Engineer: The target is the ascorbate-specific PTS system EIIA component from Listeria: MTSKKIIRIHSYLQKEDMQVLQEHFQMKLVTNRKQAIDKFSEIMNIISENTQITNLSKLELDLLDVLTKQPKKEHIELPEIEFKEQLIVTKKHVNTWQQAIRLGTEVLFQTGCIEKRYTEKIIQNLKAFGPYMVIAPGIVLAHASPKDGVLKDSMAVTVLEEGISFFDRYGEPVRLIFTLAFESKEARRLVEQLMKVVLNEEQVSRILSAKSHKDIYNYTKSAIYE

The starting nanobody, numbered sequentially like the target, is: QVQLQESGGGLVQAGGSLRLSCTTSGRTSSIYMMSWFRQAPGEEREFVGAIYLRKGYTYYADSVKGRFTISRDNAKNTFYLQMNSLKTEDTAVYYCAAWTLNNLGDFEDGFAYWGQGTQVTVSS

In silico complex, binder last:
């Protein structure tokens, strides 16, 4: 294993392919770009010596993971959306699940984020398909199609002191509602971060026990973006 | 990526019982809820019930509550609809649906993966 078999990328790739590789290896860890490039070349040389590459995209992704050493806790660049303390809603009690939905959609409407028909489509979808928006016990991601009246990428958070049943008293009463109005595909990536929050019982409990809109906002923002 | 296959449909006399199965394959780890729907000829599709995978909570339409039970076999990626005390009104094509977290942004019809359906016919 002493000889270095460097195969020029040109012998296997056209200029257009080189550009695709460079775009595919778009670095998110700018502070270590030189180190990543050096390790990438070394690893590609080893692979070129010994294999035909059968899944280039997976190989490049795996190599990128190896080449980046900096702590990348949540280094995914997340899009800017309309999410502010004024989009936090708290209520002690509501009588119906429709009222619970309207708490979040109303603040999005009043701030120019959605049209009223978005609210009605959310409610229609729940009636038609059942409680599919209840994505974990006691937690709703209220949403509809962005073409049904989303005006800008936005989110509201509703916390109920007394939970309300969505469709069935045997389920856990809903206390936490994220109202999502995501138009862009970039904003939809925030759903993955929201799922990390929703699946973390400690973070959910922290949001539910918060005593102010400011605390709810800060806990939620920190949990998604940090 | 999620494929669903229903089975277990058939002809049964009123008052009888039948168990439907829904087998899932593919990227099943992204599923957070499984549900059952039905559609009789000339009728709109009707929600029957659902099971939430994390805690096993179930929810049923009023028309089947107390008669139908949804359960899960974790080892087989299979969900069941146990139908007891069947009535002629339960005659329909039954569909299972899997609701995934990966597609929350595509909300046209509540973006679920659907099976092809299995016929249940309840004779008097």
């Amino acid at each position: 294993m002493t000889s270095k078999k460097i195969i020029r990328i040109h012998s296997y790739l056209q200029k257009e392919d080189m550009q695709v590789l460079q775009e595919h290896f778009q670095m998110k860890l700018v502070t270590n770009r030189k180190q990543a490039i050096d390790k990438f070349s070394e690893i590609m040389n080893i692979i070129s010596e010994n294999t035909q590459i059968t899944n280039l995209s997976k190989l490049e992704l795996d190599l990128l993971d190896v080449l980046t050493k900096q702590p990348k806790k949540e280094h995914i660049e997340l899009p800017e959306i309309e999410f502010k303390e004024q989009l936090i809603v708290t209520k002690k009690h509501v009588n119906t699940w429709q009222q619970a939905i309207r708490l979040g959609t109303e603040v999005l409407f009043q701030t120019g984020c959605i049209e009223k028909r978005y609210t009605e489509k959310i409610i229609q979808n729940l009636k038609a398909f059942g409680p599919y928006m209840v994505i974990a016990p006691g937690i709703v991601l209220a949403h509809a199609s962005p073409k049904d009246g989303v005006l800008k990428d936005s989110m509201a958070v509703t916390v109920l002191e007394e939970g309300i049943s969505f469709f069935d008293r045997y389920g856990e009463p809903v206390r936490l509602i994220f109202t999502l109005a995501f138009e862009s595909k970039e904003a939809r990536r925030l759903v993955e971060q929201l799922m990390k929050v929703v699946l973390n019982e400690e973070q959910v409990s922290r949001i539910l026990s918060a005593k102010s809109h400011k605390d709810i906002y800060n806990y939620t923002k920190s949990a998604i973006y940090e | 990526q999620v494929q669903l296959q229903e089975s277990g449909g058939g002809l049964v006399q009123a008052g009888g019982s039948l168990r439907l199965s829904c087998t899932t394959s593919g990227r099943t780890s992204s599923i957070y809820m499984m549900s059952w729907f039905r559609q009789a000829p000339g009728e709109e599709r009707e929600f029957v019930g659902a099971i939430y995978l994390r805690k096993g909570y179930t929810y049923y339409a009023d028309s089947v509550k107390g008669r139908f039970t949804i359960s899960r076999d974790n080892a087989k990626n299979t969900f069941y609809l146990q139908m007891n005390s069947l009535k002629t009104e339960d005659t329909a094509v039954y569909y299972c649906a899997a609701w995934t977290l990966n597609n929350l942004g595509d909300f046209e019809d509540g973006f679920a993966y659907w099976g092809q359906g299995t016929q249940v016919t309840v004779s008097s």

Analyst: All structures and binding changes discussed here are computed predictions, not laboratory measurements.

Engineer: What does F107D, in the nanobody's CDR3, do?

Analyst: Predicted affinity is about the same, so the parent sequence stays. F107 rests against target H143, whereas aspartate only grazes target S145. The pose shifts: binder Y32 and Y52 lose hydrogen bonds to the target backbone, while binder W99 and L104 pick up H143, which may compensate.

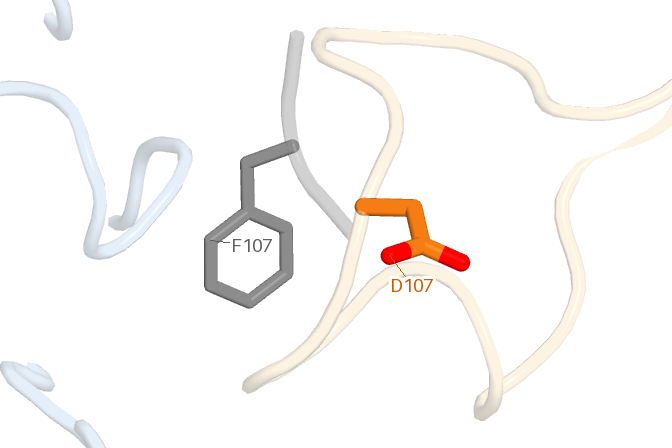
F107D with the old binder laid onto the new pose, the old side chain gray and the new one orange; target residues, otherwise blue, are too distant to be drawn. The close-ups each come from a single predicted structure, whose polar contacts are dashed; the text follows the consensus of the predictions, so the two can differ.

Engineer: And Y57R, in CDR2?

Analyst: It ranks worse and is dropped. Tyrosine lies against target P137, but arginine merely brushes target E172. The nanobody shifts, and its Y52 loses both a hydrogen bond to the backbone of target P131 and contact with target V134. A flexible, charged chain seems a poor substitute for the flat ring.

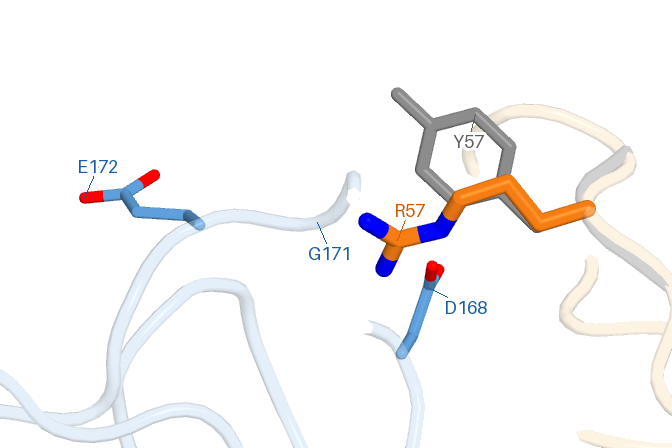
Y57R near target D168, G171 and E172, with the old binder laid onto the new pose.

Engineer: How does F111A in CDR3 fare?

Analyst: The predicted effect is positive, and F111A enters the parent sequence. Phenylalanine hardly reaches target H143, and alanine has no lasting contact. However, binder F107 gains a backbone-to-backbone hydrogen bond with target S145, so removing a bulky ring may let the loop settle better.

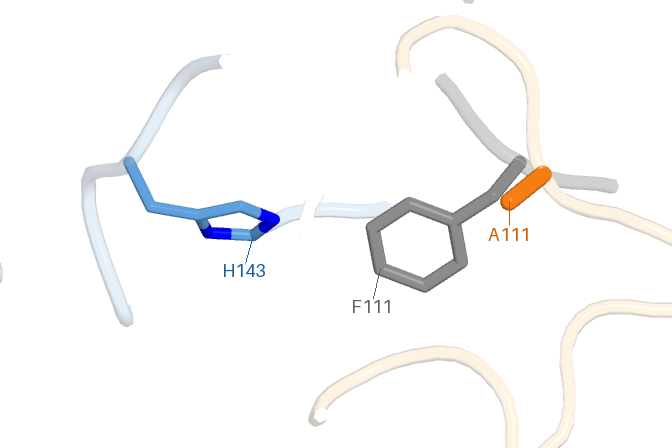
F111A beside target H143.

Engineer: What about A50W in CDR2?

Analyst: The modelled interaction gets much weaker, so alanine stays. It only skims target P131, while tryptophan presses against that proline and the pose moves. Probably the large ring fits only by displacing the nanobody.

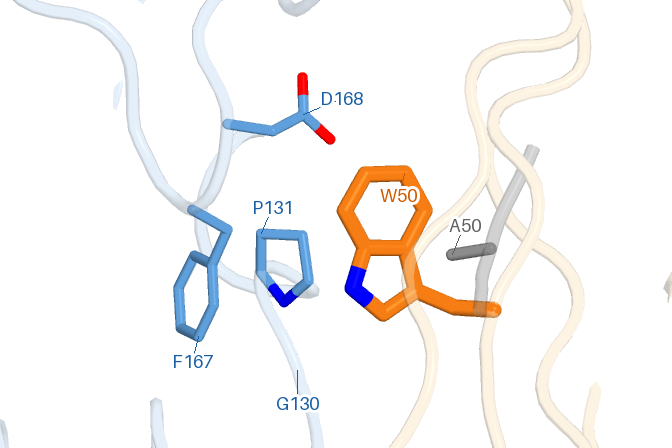
A50W with target G130, P131, F167 and D168.

Engineer: What happens with E108D in CDR3?

Analyst: Predicted affinity is higher, and the edit is carried forward. In this background both acids make only glancing contact with target S145. The gain appears across the interface, where binder Y52, Y57 and Y59 all meet target Y170. The local contacts do not explain how a shorter acid brings this about.

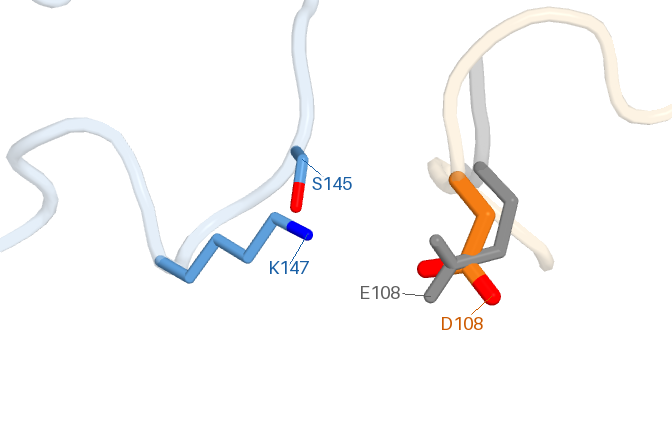
E108D near target S145 and K147.

Engineer: And L104G, in the same loop?

Analyst: It ranks far worse, so the parent sequence keeps leucine. L104 nestles against target I135 and M195, both hydrophobic, while glycine holds no steady contact. The pose shifts and binder D109 reaches target N125, but that apparently cannot replace the lost nonpolar packing.

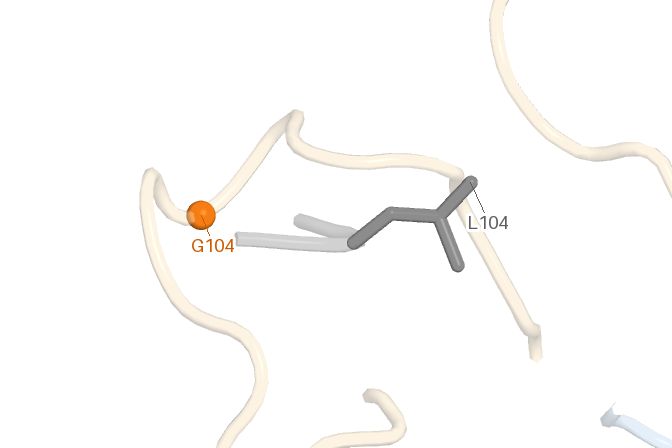
L104G with the old binder laid onto the new pose and no target residue near enough to draw.

Engineer: What does Y57S do in CDR2?

Analyst: The predicted effect is strongly negative, and the edit is discarded. Y57 now lies on target Y170 and G171, and serine engages neither. In the shifted pose binder Y52 gains hydrogen bonds to the target backbone, but binder F47 leaves target F129 and binder A50 leaves target P131. Serine retains a hydroxyl, which suggests that the ring is what matters.

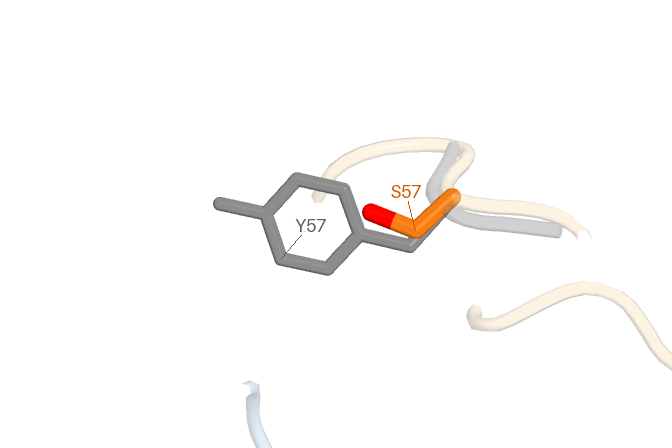
Y57S with the old binder laid onto the new pose and no target residue within drawing range.

Engineer: How about A50F+L104D, spanning CDR2 and CDR3?

Analyst: The pair ranks far worse and is not kept. In the parent sequence, A50 sits against target P131, and L104 against target I135 and M195. The variant cannot be placed reliably, so its contacts are unknown. Crowding at the proline and a charge on a hydrophobic patch are both plausible causes, but this trial cannot separate them.

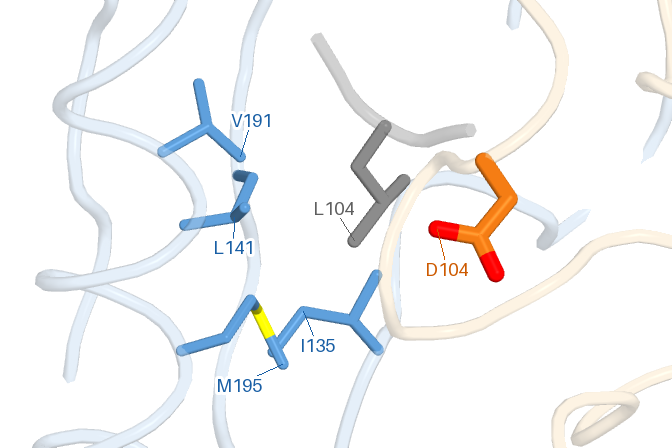
L104D with target I135, L141, V191 and M195, the variant laid onto the earlier design's pose.

Engineer: What comes of G105R in CDR3?

Analyst: Predicted affinity is lower, so glycine remains. It lightly touches target R188 and V191, whereas arginine leans on both and forms a salt bridge with target E192. Binder F107 also gains target P146. Yet binder A50 loses target P131, and binder Y52 and Y59 lose target Y170, so the local gains may come at CDR2's expense.

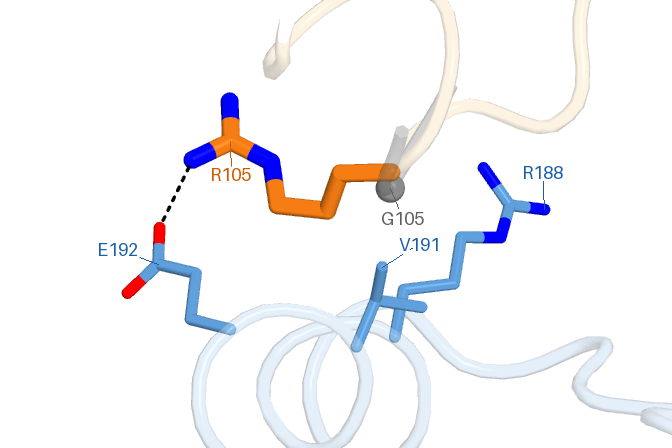
G105R with target R188, V191 and E192.

Engineer: And G105P?

Analyst: The modelled interaction gets weaker, and the parent sequence stands. Proline grazes target R188 and V191 just as glycine does, while binder D109 gains contact with target N125 and a hydrogen bond to the backbone of target S145. These contacts do not account for the decline. Perhaps the loop needs glycine's backbone freedom, which arginine would also reduce.

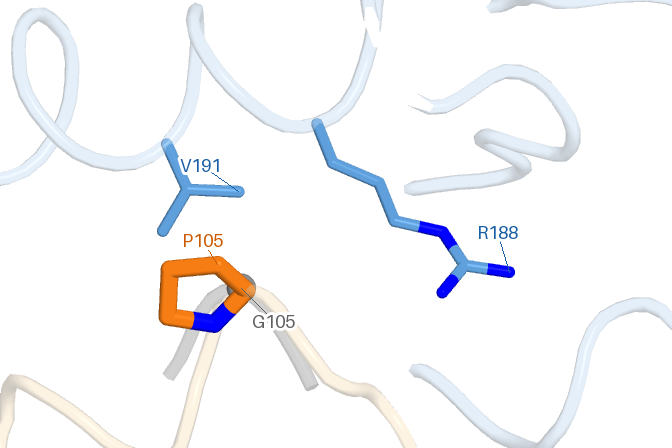
G105P beside target R188 and V191.

Engineer: What does L101V do in CDR3?

Analyst: Predicted affinity is much lower, so leucine is retained. Both side chains contact target M195, but with valine the pose shifts and binder Y52 and Y57 come off target Y170. The shorter, beta-branched residue may reach the methionine only by repositioning the nanobody.

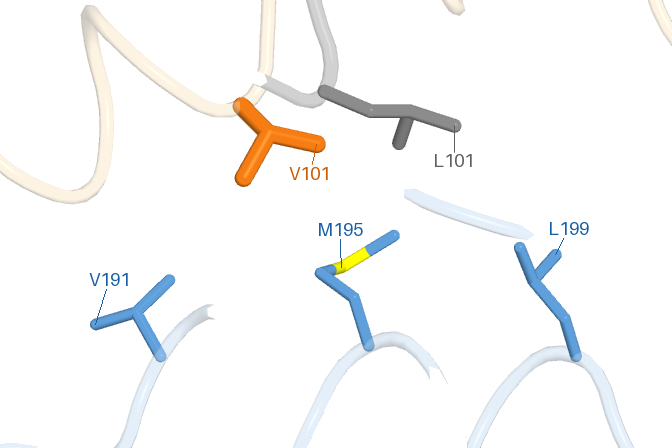
L101V with target V191, M195 and L199.

Engineer: How does Y57S+G105L compare?

Analyst: It ranks far worse, and neither edit is kept. Position 57 trades target Y170 and G171 for P137, while leucine firms up glycine's faint contact with target V191. The shifted nanobody gains hydrogen bonds to the backbone of target V134 and L199, but its F47, A50 and Y52 lose target F129, P131 and Y170, respectively. Y57S alone is already strongly unfavorable, so leucine's share is unclear.

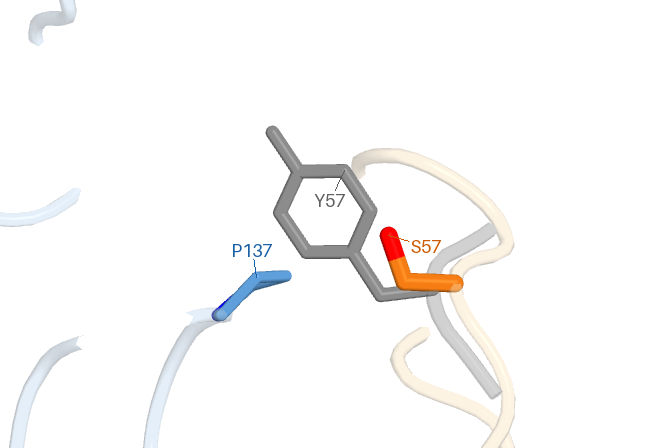
Y57S near target P137, with the old binder laid onto the new pose.

Engineer: What about S29F+S30M in CDR1?

Analyst: The modelled interaction gets stronger, and both edits join the parent sequence. Neither serine has a steady partner. F29 now reaches target F40, M30 remains free of lasting contact, and binder Y57 gains packing and a hydrogen bond with target E172. The new aromatic pairing is a plausible contributor, though neither edit is tested alone.

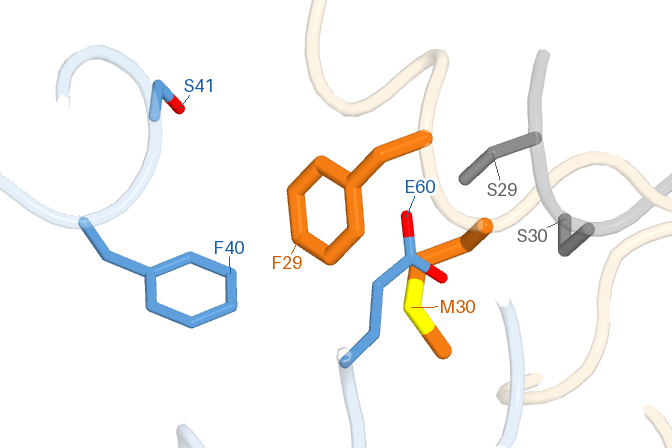
S29F+S30M with target F40, S41 and E60.

Engineer: And Y57M+Y59V in CDR2?

Analyst: The predicted effect is strongly negative, so both tyrosines stay. Y57 covers target Y170, G171 and E172, hydrogen bonding to the last, while Y59 contacts target P131, F167 and Y170. Methionine instead meets target P137 and valine meets target D168. The pose shifts, moving binder Y52 from target P137 to V134. Breaking up the aromatic cluster is the likely cost, but it cannot be divided between the edits.

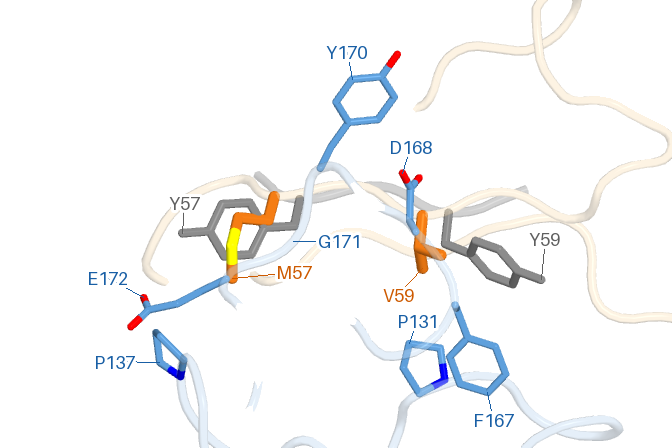
Y57M+Y59V with target P131, P137, F167, D168, Y170, G171 and E172.

Engineer: Which design is best overall?

Analyst: The one carrying S29F+S30M+E108D+F111A, which ranks far better than the start and has a confidently predicted interface: QVQLQESGGGLVQAGGSLRLSCTTSGRTFMIYMMSWFRQAPGEEREFVGAIYLRKGYTYYADSVKGRFTISRDNAKNTFYLQMNSLKTEDTAVYYCAAWTLNNLGDFDDGAAYWGQGTQVTVSS

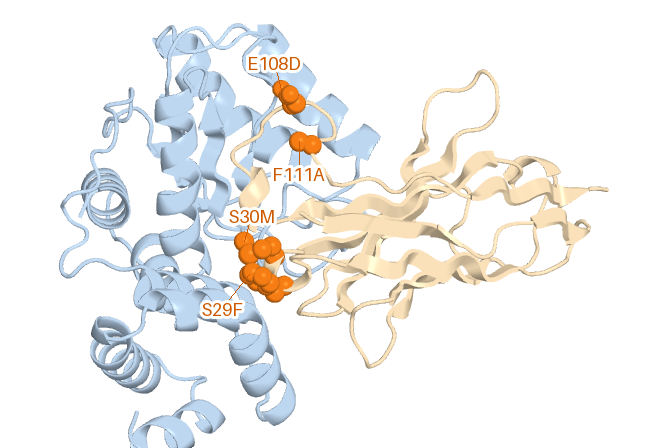
The whole final complex, with the target pale blue, the binder pale orange and side chains that differ from the start as orange spheres.

Engineer: What does this target want from a binder?

Analyst: The predictions favor a broad aromatic and hydrophobic face. Binder Y32, M33, F37, F47, W99 and W114 gather around the target loop from F129 to Y132, although none is varied here. Beside them, the preference is for a small residue at binder position 50, against target P131, and tyrosines at 57 and 59, against target Y170, with the firmer evidence at 57.

In CDR3 they favor leucine at 104 for target I135 and M195, glycine at 105, aspartate at 108 and alanine at 111. Leucine is also preferred to valine at 101, though it is not among the final contacts. Binder F107 ends up against target H143, L180, F182 and V191, but its early replacement is neutral, so its importance is uncertain. In CDR1, F29 and M30 are favored as a pair, with the ring on target F40. Binder R54, K65 and D109 add modelled salt bridges to target E60, D168 and K121, respectively.

The predictions argue against bulk at binder position 50, losing the ring at 57, shortening the leucines at 101 or 104, and replacing glycine at 105. They also caution against judging an edit by a new local contact, which can come with a shifted pose or lost packing elsewhere.